# Mutating a minibinder against a Kaistella immunoglobulin-like domain-containing protein

The target is an immunoglobulin-like domain-containing protein from Kaistella.

Target sequence: MNIVVYNETSDLIGTGNAFVIEHWNGKNWVKEKYITNRIFTSIGYDIEPGEKRVFETDVYAYYPNLKKGRYRISKSYNFDKDRPITEDEVHWIYAEFTIE

Starting binder: QRIRPAEHQLPSYPIGHVERRDGKWIVDLATGYPRIDPDTGDVYFTFTSRKLELDDEEFERLLRQLREEEERRRREEEERRRQ

Predicted starting complex, target first:
């Protein structure tokens, strides 16, 4: 599974390697427990206007036991004008899916 | 197990730039569009921007809508942390 970020805006988009998977428990989104012998690097990547970046991600290496259900995968991102980045200036984008 | 993308994905709506020009608000509104390829499972986040020319009332309405959405997301996050 790859995560691809296309920047068709006029500003730099900053992001990192980390991603989050959550499941829907019928009421709330709940973070999935992950099992990993790897750590996400803290390296930030800037994506220039008109460019893309591919994050090669092995979801099953981090989340090997996902059951049937409703999920979302997310990444945090920032615009260059948000620097220095504070928690309130970090944005999130989500993509929803189900496992059957 | 099979991954099925949701039929409709919710866009992300951060404000990029705001300036005041000729009695109007010029707002650069960024929108992130999520998509999942059903065949590969690859996730695509595409960010585009558009410029809006708003009067004061429209601008205040936009800010109110974005603030309400942010508040809702924050409440959902707090509930999740309590679980």
């Amino acid at each position: 599974m790859n995560i691809v970020v296309y920047n068709e805006t006029s500003d730099l988009i900053g992001t990192g390697n980390a991603f989050v998977i959550e499941h829907w428990n019928g009421k709330n989104w709940v973070k999935e427990k992950y099992i990993t012998n790897r750590i996400f690097t803290s390296i930030g990547y800037d994506i220039e206007p008109g460019e893309k970046r591919v994050f090669e991600t092995d979801v099953y290496a981090y989340y090997p036991n996902l059951k049937k259900g409703r999920y979302r995968i997310s990444k945090s991102y920032n615009f260059d004008k948000d620097r220095p980045i504070t928690e309130d200036e970090v944005h999130w984008i989500y993509a929803e899916f189900t496992i059957e | 197990q099979r991954i099925r993308p949701a039929e409709h994905q919710l866009p992300s709506y951060p404000i990029g730039h705001v300036e005041r020009r000729d009695g109007k608000w010029i707002v650069d509104l960024a929108t992130g569009y999520p998509r999942i390829d059903p065949d590969t499972g690859d996730v695509y986040f595409t960010f585009t921007s558009r410029k809006l020319e708003l009067d004061d009332e429209e601008f205040e309405r936009l800010l109110r809508q974005l603030r309400e959405e942010e508040e809702r997301r924050r409440r959902e996050e707090e509930e999740r942390r309590r679980q």

Every structure and every effect on binding described here is a computational prediction rather than a measurement.

## Arg4 to His and Gln83 to Leu

With the starting binder as the reference, what happens when its Arg4 becomes His and its Gln83 becomes Leu? The candidate scores about the same, so neither mutation is kept. His4 retains the backbone hydrogen bond to target Thr98 and still rests against target Glu100, but the salt bridge to that glutamate is gone. At the binder's tail, Leu83 gives up a faint contact with target Asn28.

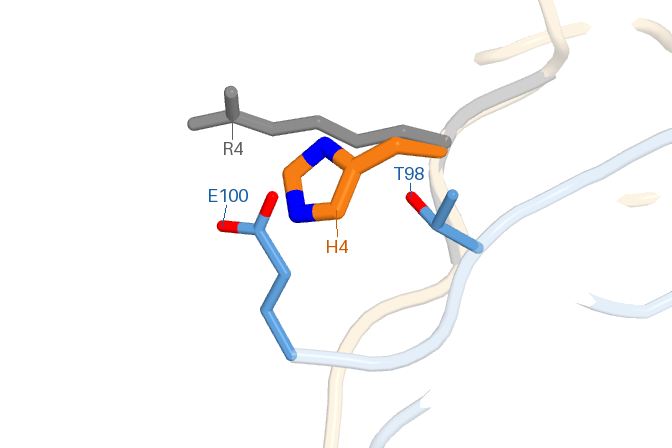
Arg4 to His beside target Thr98 and Glu100, with the old side chain gray, the new one orange and target residues blue. These views use one predicted model apiece and draw its polar contacts as dashes; some don't hold up in repeat predictions, and the text doesn't count them.

## Tyr33 to Phe and Asp42 to Tyr

How does the binder fare with Phe for Tyr33 and Tyr for Asp42? Predicted affinity holds level, and the reference stays. Either ring at position 33 only grazes target Ile93. Asp42 hydrogen bonds to the backbone of target Asn2, and Tyr42 also bonds to that residue, which may make this an even trade.

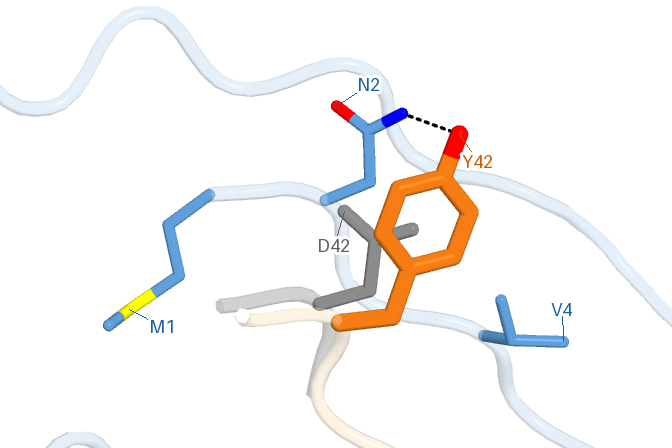
Asp42 to Tyr near target Met1, Asn2 and Val4.

## Arg4 to Gln and Asp28 to Glu

What if Arg4 becomes Gln while Asp28 becomes Glu? The predicted effect is neutral. Gln4 keeps the backbone pairing with target Thr98 but loses the salt bridge and packing with target Glu100. The longer Glu28 hydrogen bonds to target Ser10, which Asp28 hardly reaches, yet its charge lies near the similarly negative target Asp11. These gains and losses may cancel, or each may be small.

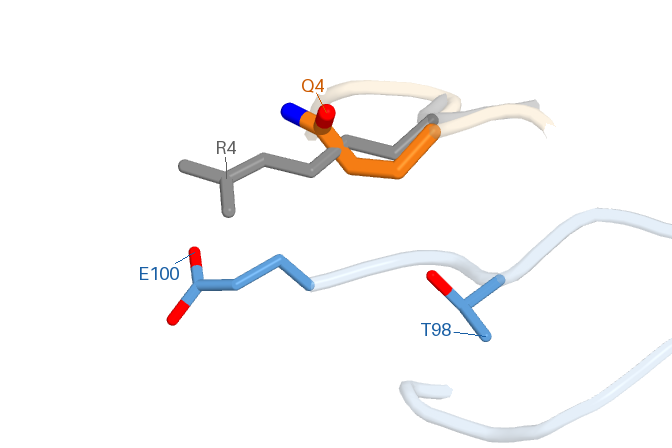
Arg4 to Gln beside target Thr98 and Glu100.

## Gly41 to Asn

Does replacing Gly41 with Asn, in the binder's fourth strand, make a difference? The calculation has no real preference. Both residues only brush target Met1, so the added amide finds no clear partner.

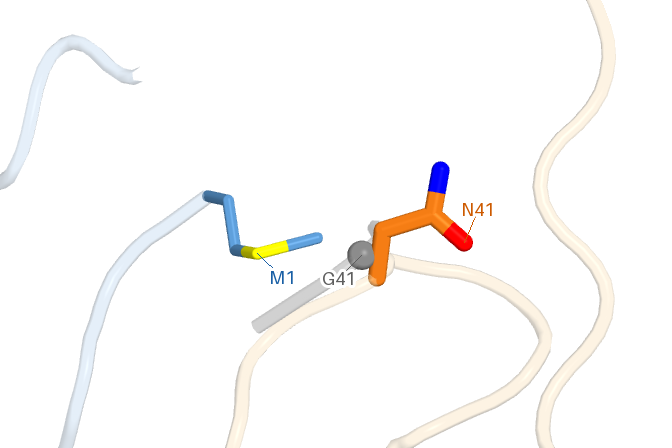
Gly41 to Asn next to target Met1.

## Asp42 to Ser and Arg80 to Met

What comes of changing Asp42 to Ser and Arg80 to Met? The candidate roughly ties with the reference. Ser42 reproduces the aspartate's hydrogen bond to the backbone of target Asn2. In the binder's helix, Arg80 only skims target Trp29 and Met80 has no lasting contact, so there seems little to lose.

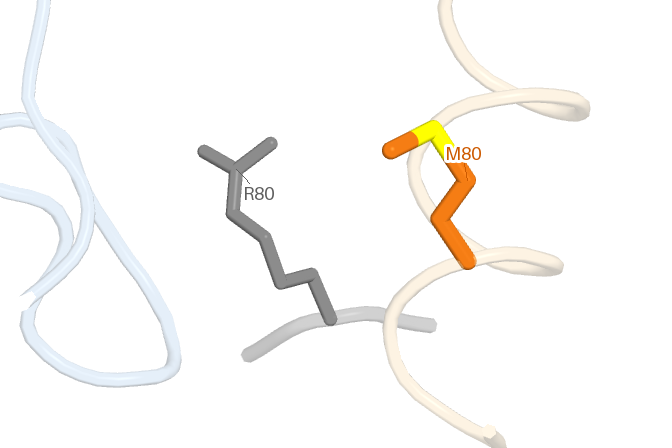
Arg80 to Met, with the old binder laid onto the new pose and no target residue close enough to draw.

## Gly16 to Ala and Ser49 to Ala

How does the calculation treat Ala in place of both Gly16 and Ser49? The pair is neither favored nor disfavored. In the binder's second strand, Gly16 makes a backbone hydrogen bond to target Lys81, whereas Ala16 lies against target Asp11 and Phe79. Ala49 touches target Thr9 as the serine does. A polar contact is thus exchanged for packing with no evident net benefit.

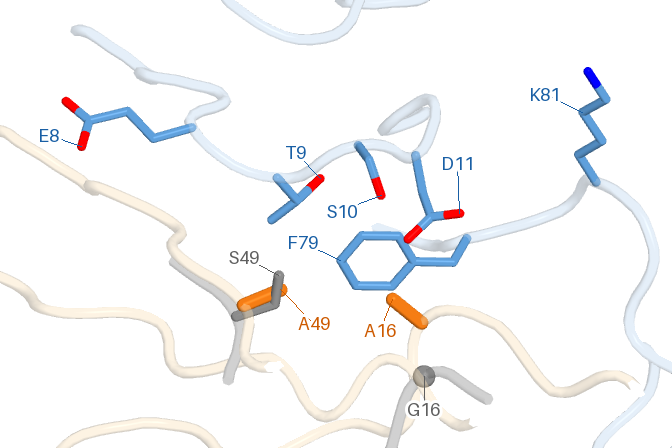
Gly16 to Ala and Ser49 to Ala among target Thr9, Asp11, Phe79 and Lys81.

## Glu77 to Gln

What follows when Glu77 in the binder's helix becomes Gln? Predicted affinity is essentially unchanged. Glu77 sits near the like charge of target Glu22, while neutral Gln77 avoids that pairing and hydrogen bonds to target Glu96. The chemistry looks helpful, so the contacts do not explain the tie.

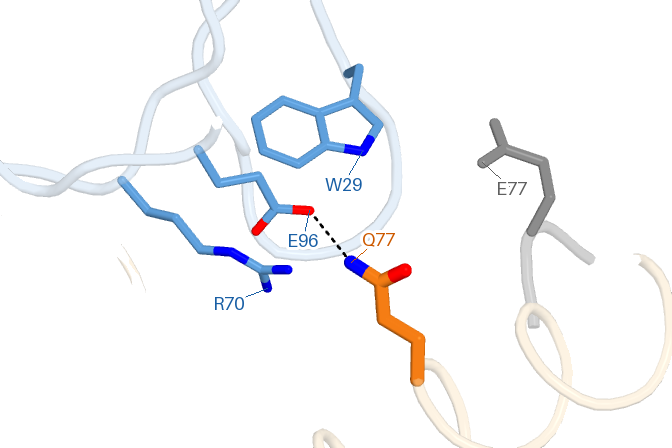
Glu77 to Gln near target Trp29, Arg70 and Glu96, with the old binder laid onto the new pose.

## Asp42 to Tyr

What does Asp42 to Tyr do on its own? It scores level with the reference. Tyr42 again touches and hydrogen bonds to target Asn2, and binder Ile3 gains contact with target Met1. The large ring is accommodated without apparent advantage.

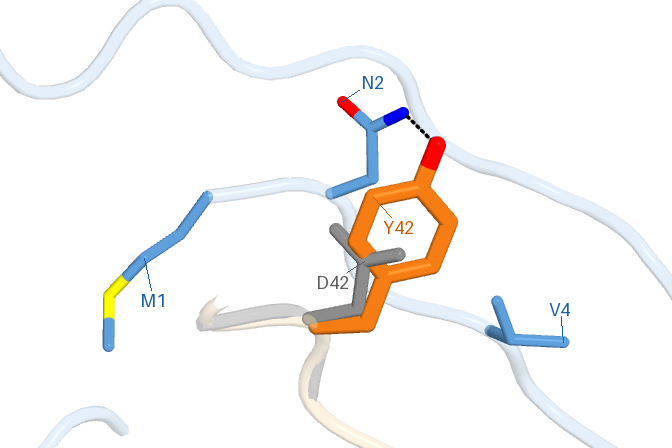
Asp42 to Tyr with target Met1, Asn2 and Val4.

## Asp42 to Ser

And what of Asp42 to Ser alone? The predicted effect is negligible. Ser42 preserves both the packing against target Asn2 and the bond to its backbone, suggesting that this position does not need a negative charge.

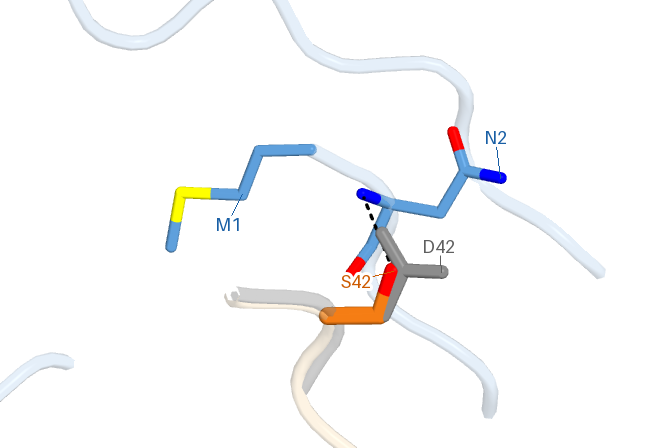
Asp42 to Ser beside target Met1 and Asn2.

## Arg2 to Gln

How does Gln compare with Arg2 in the binder's first strand? The two are about equal by the score, and the starting binder remains the reference. Each pairs with target Glu100 backbone to backbone, an interaction that does not directly involve the side chain.

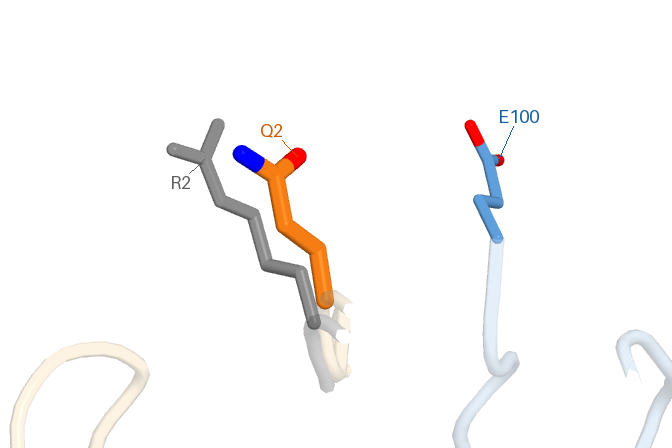
Arg2 to Gln next to target Glu100.

## Pro14 to Ala

What happens when Pro14, in the binder's second strand, becomes Ala? Predicted affinity rises, and this candidate becomes the reference. Ala14 sits against the same aromatic patch as the proline: target Tyr77, Phe79 and His91. The gains appear elsewhere. Binder Ser12 now nestles against target Tyr77, the backbone of binder Ile15 hydrogen bonds to target Arg83, and binder Asp28 meets target Asp11.

Proline restricts the backbone and lacks an amide hydrogen, so it often fits poorly in a strand. Alanine may let this strand settle against the target while still offering the aromatic rings a small nonpolar surface.

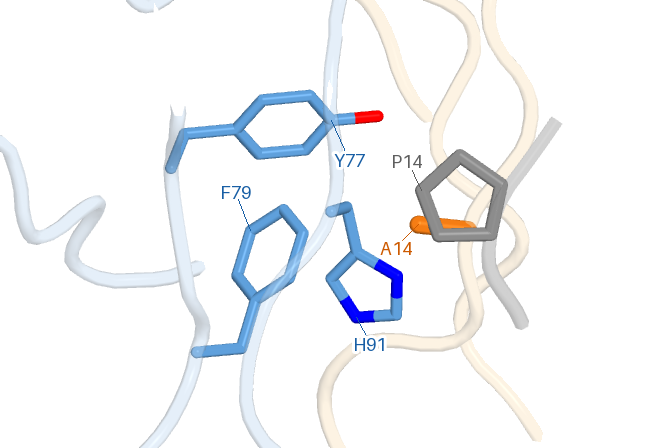
Pro14 to Ala against target Tyr77, Phe79 and His91.

## Ser49 to Arg

With Ala14 in place, what does Ser49 to Arg bring? The candidate is inferior by the score and is set aside. Ser49 touches target Thr9 and, in this reference, hydrogen bonds to the backbone of target Ser10. Arg49 touches both but lacks that bond, and binder His17 and Asp28 lose their contacts with target Asp11.

Farther away, binder Arg80 gains a salt bridge to target Glu22 and contact with target Trp29, while approaching the positive target Arg72. Since Ala49 is tolerated in an earlier pair, the likely trouble is a long, charged side chain disturbing the fit along this target loop.

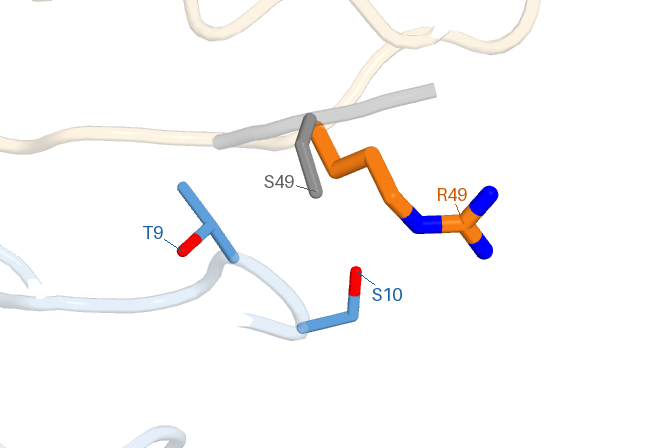
Ser49 to Arg beside target Thr9 and Ser10.

## Gly41 to Leu and Glu70 to Asp

Where do Gly41 to Leu and Glu70 to Asp take the design? The calculation favors the pair, and both join Ala14 in the new reference. Leu41, like the glycine, makes only glancing contact with target Met1. In the helix, Asp70 just reaches target Val90, whereas Glu70 has no consistent partner.

Elsewhere, binder Gln9 gains packing against target Glu96, and binder Arg73 against target Tyr94. A small shift in fit is plausible, but the mutated residues' own contacts do not explain the gain, and neither mutation can be credited alone.

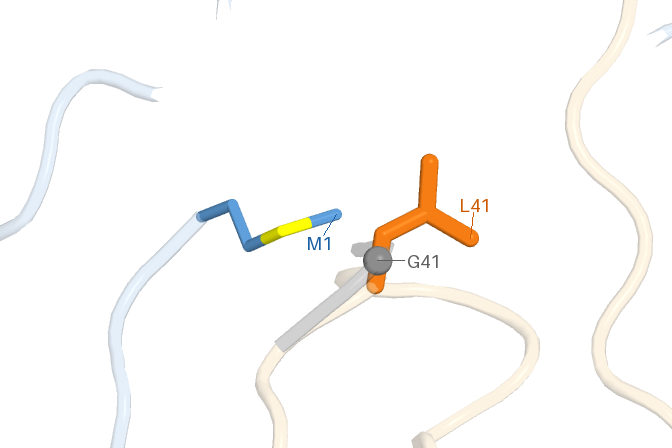
Gly41 to Leu next to target Met1.

## Thr48 to Asn

Does it matter if Thr48, in the binder's fourth strand, becomes Asn? Predicted affinity hardly moves, and Thr48 stays. Both small polar residues lie at the fringe of the interface, in marginal contact with target Glu8 and Thr9.

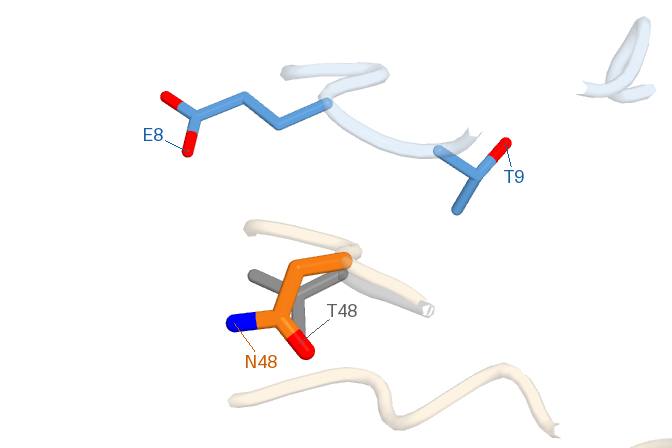
Thr48 to Asn near target Glu8 and Thr9.

## Arg4 to Leu and Thr48 to Leu

What if Leu replaces both Arg4 and Thr48? This candidate scores below the reference and is dropped. Leu4 keeps the backbone bond to target Thr98 and touches target Glu100, but cannot form the salt bridge. Leu48 presses against target Glu8, which the threonine only grazes. Binder Ile15 switches its backbone bond from target Arg83 to Lys81, binder Ser12 loses packing against target Tyr77, and binder Asp28 gains a bond to target Ser10.

The lost salt bridge is an incomplete explanation, because the His4 and Gln4 candidates also lack it and tie with their reference. Nonpolar side chains beside glutamates may be a poor match, but the two mutations cannot be separated here.

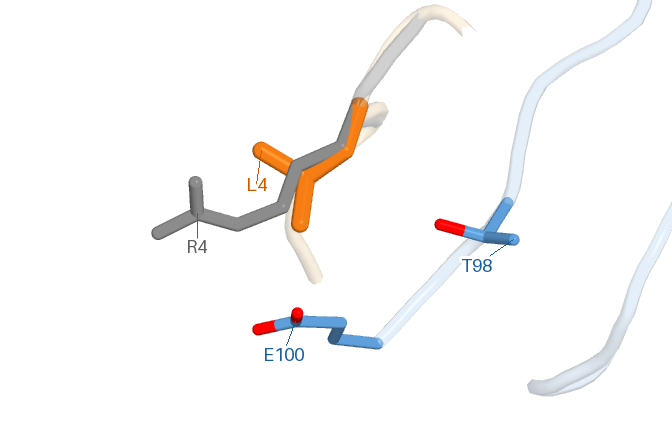
Arg4 to Leu beside target Thr98 and Glu100.

## Asp42 to Glu

What is the effect of lengthening Asp42 to Glu? The candidate is on a par with the reference by the score, so Asp42 remains. Glu42 loses the bond to the backbone of target Asn2 and only skims that residue and target Val4. Binder His17 shifts its backbone bond from target Asp11 to Asp80, binder Asp28 leaves target Asp11 for Phe79 and the like-charged Asp80, and binder Ala14 loses contact with target Phe79. Contacts can evidently rearrange without changing the predicted outcome.

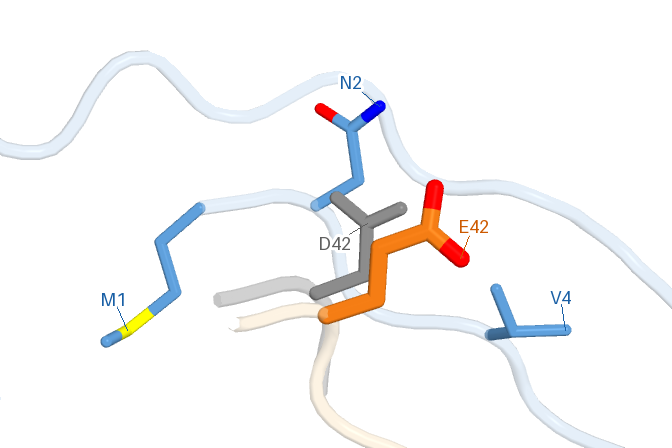
Asp42 to Glu near target Met1, Asn2 and Val4.

## The resulting design and what the predictions favor

The best design carries Pro14 to Ala, Gly41 to Leu and Glu70 to Asp. It scores far above the starting binder, and its interface is predicted with confidence.

Final binder: QRIRPAEHQLPSYAIGHVERRDGKWIVDLATGYPRIDPDTLDVYFTFTSRKLELDDEEFERLLRQLREEDERRRREEEERRRQ

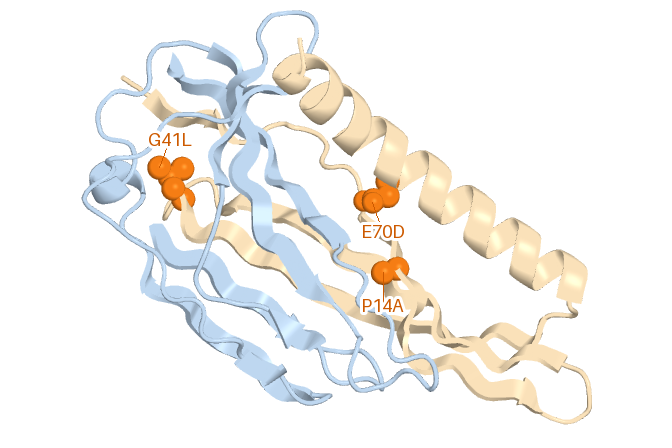
The whole final complex, with the target pale blue, the binder pale orange and the side chains that differ from the start as orange spheres.

The modelled interface rests on backbone pairing along both ends of the target sequence. Binder Arg2, Arg4 and Ala6 pair with target Glu100, Thr98 and Glu96, while binder Val43, Phe45 and Phe47 pair along the target from Asn2 to Thr9. The side chains of that second group, with binder Ile3, Pro34 and Ile36, cover a nonpolar surface that includes target Ile3, Val5, Ile93, Ala95 and Phe97. These binder positions appear to need hydrophobic side chains, although no candidate tests them.

The predictions favor alanine over proline at binder position 14, facing target Tyr77, Phe79 and His91, with hydrogen bonds from binder Ser12 and Ile15 on either side. They also favor Leu41 and Asp70 as a pair. Binder position 42 accepts Asp, Ser, Tyr or Glu, and removing the charge at binder position 2 or 77 makes little difference.

By these calculations, binder position 49 is best kept small, as Ser or Ala, and polar side chains are the safer choice at binder positions 4 and 48. The substitutions to avoid are Arg at 49 and the combination of leucines at 4 and 48, beside the target's glutamates.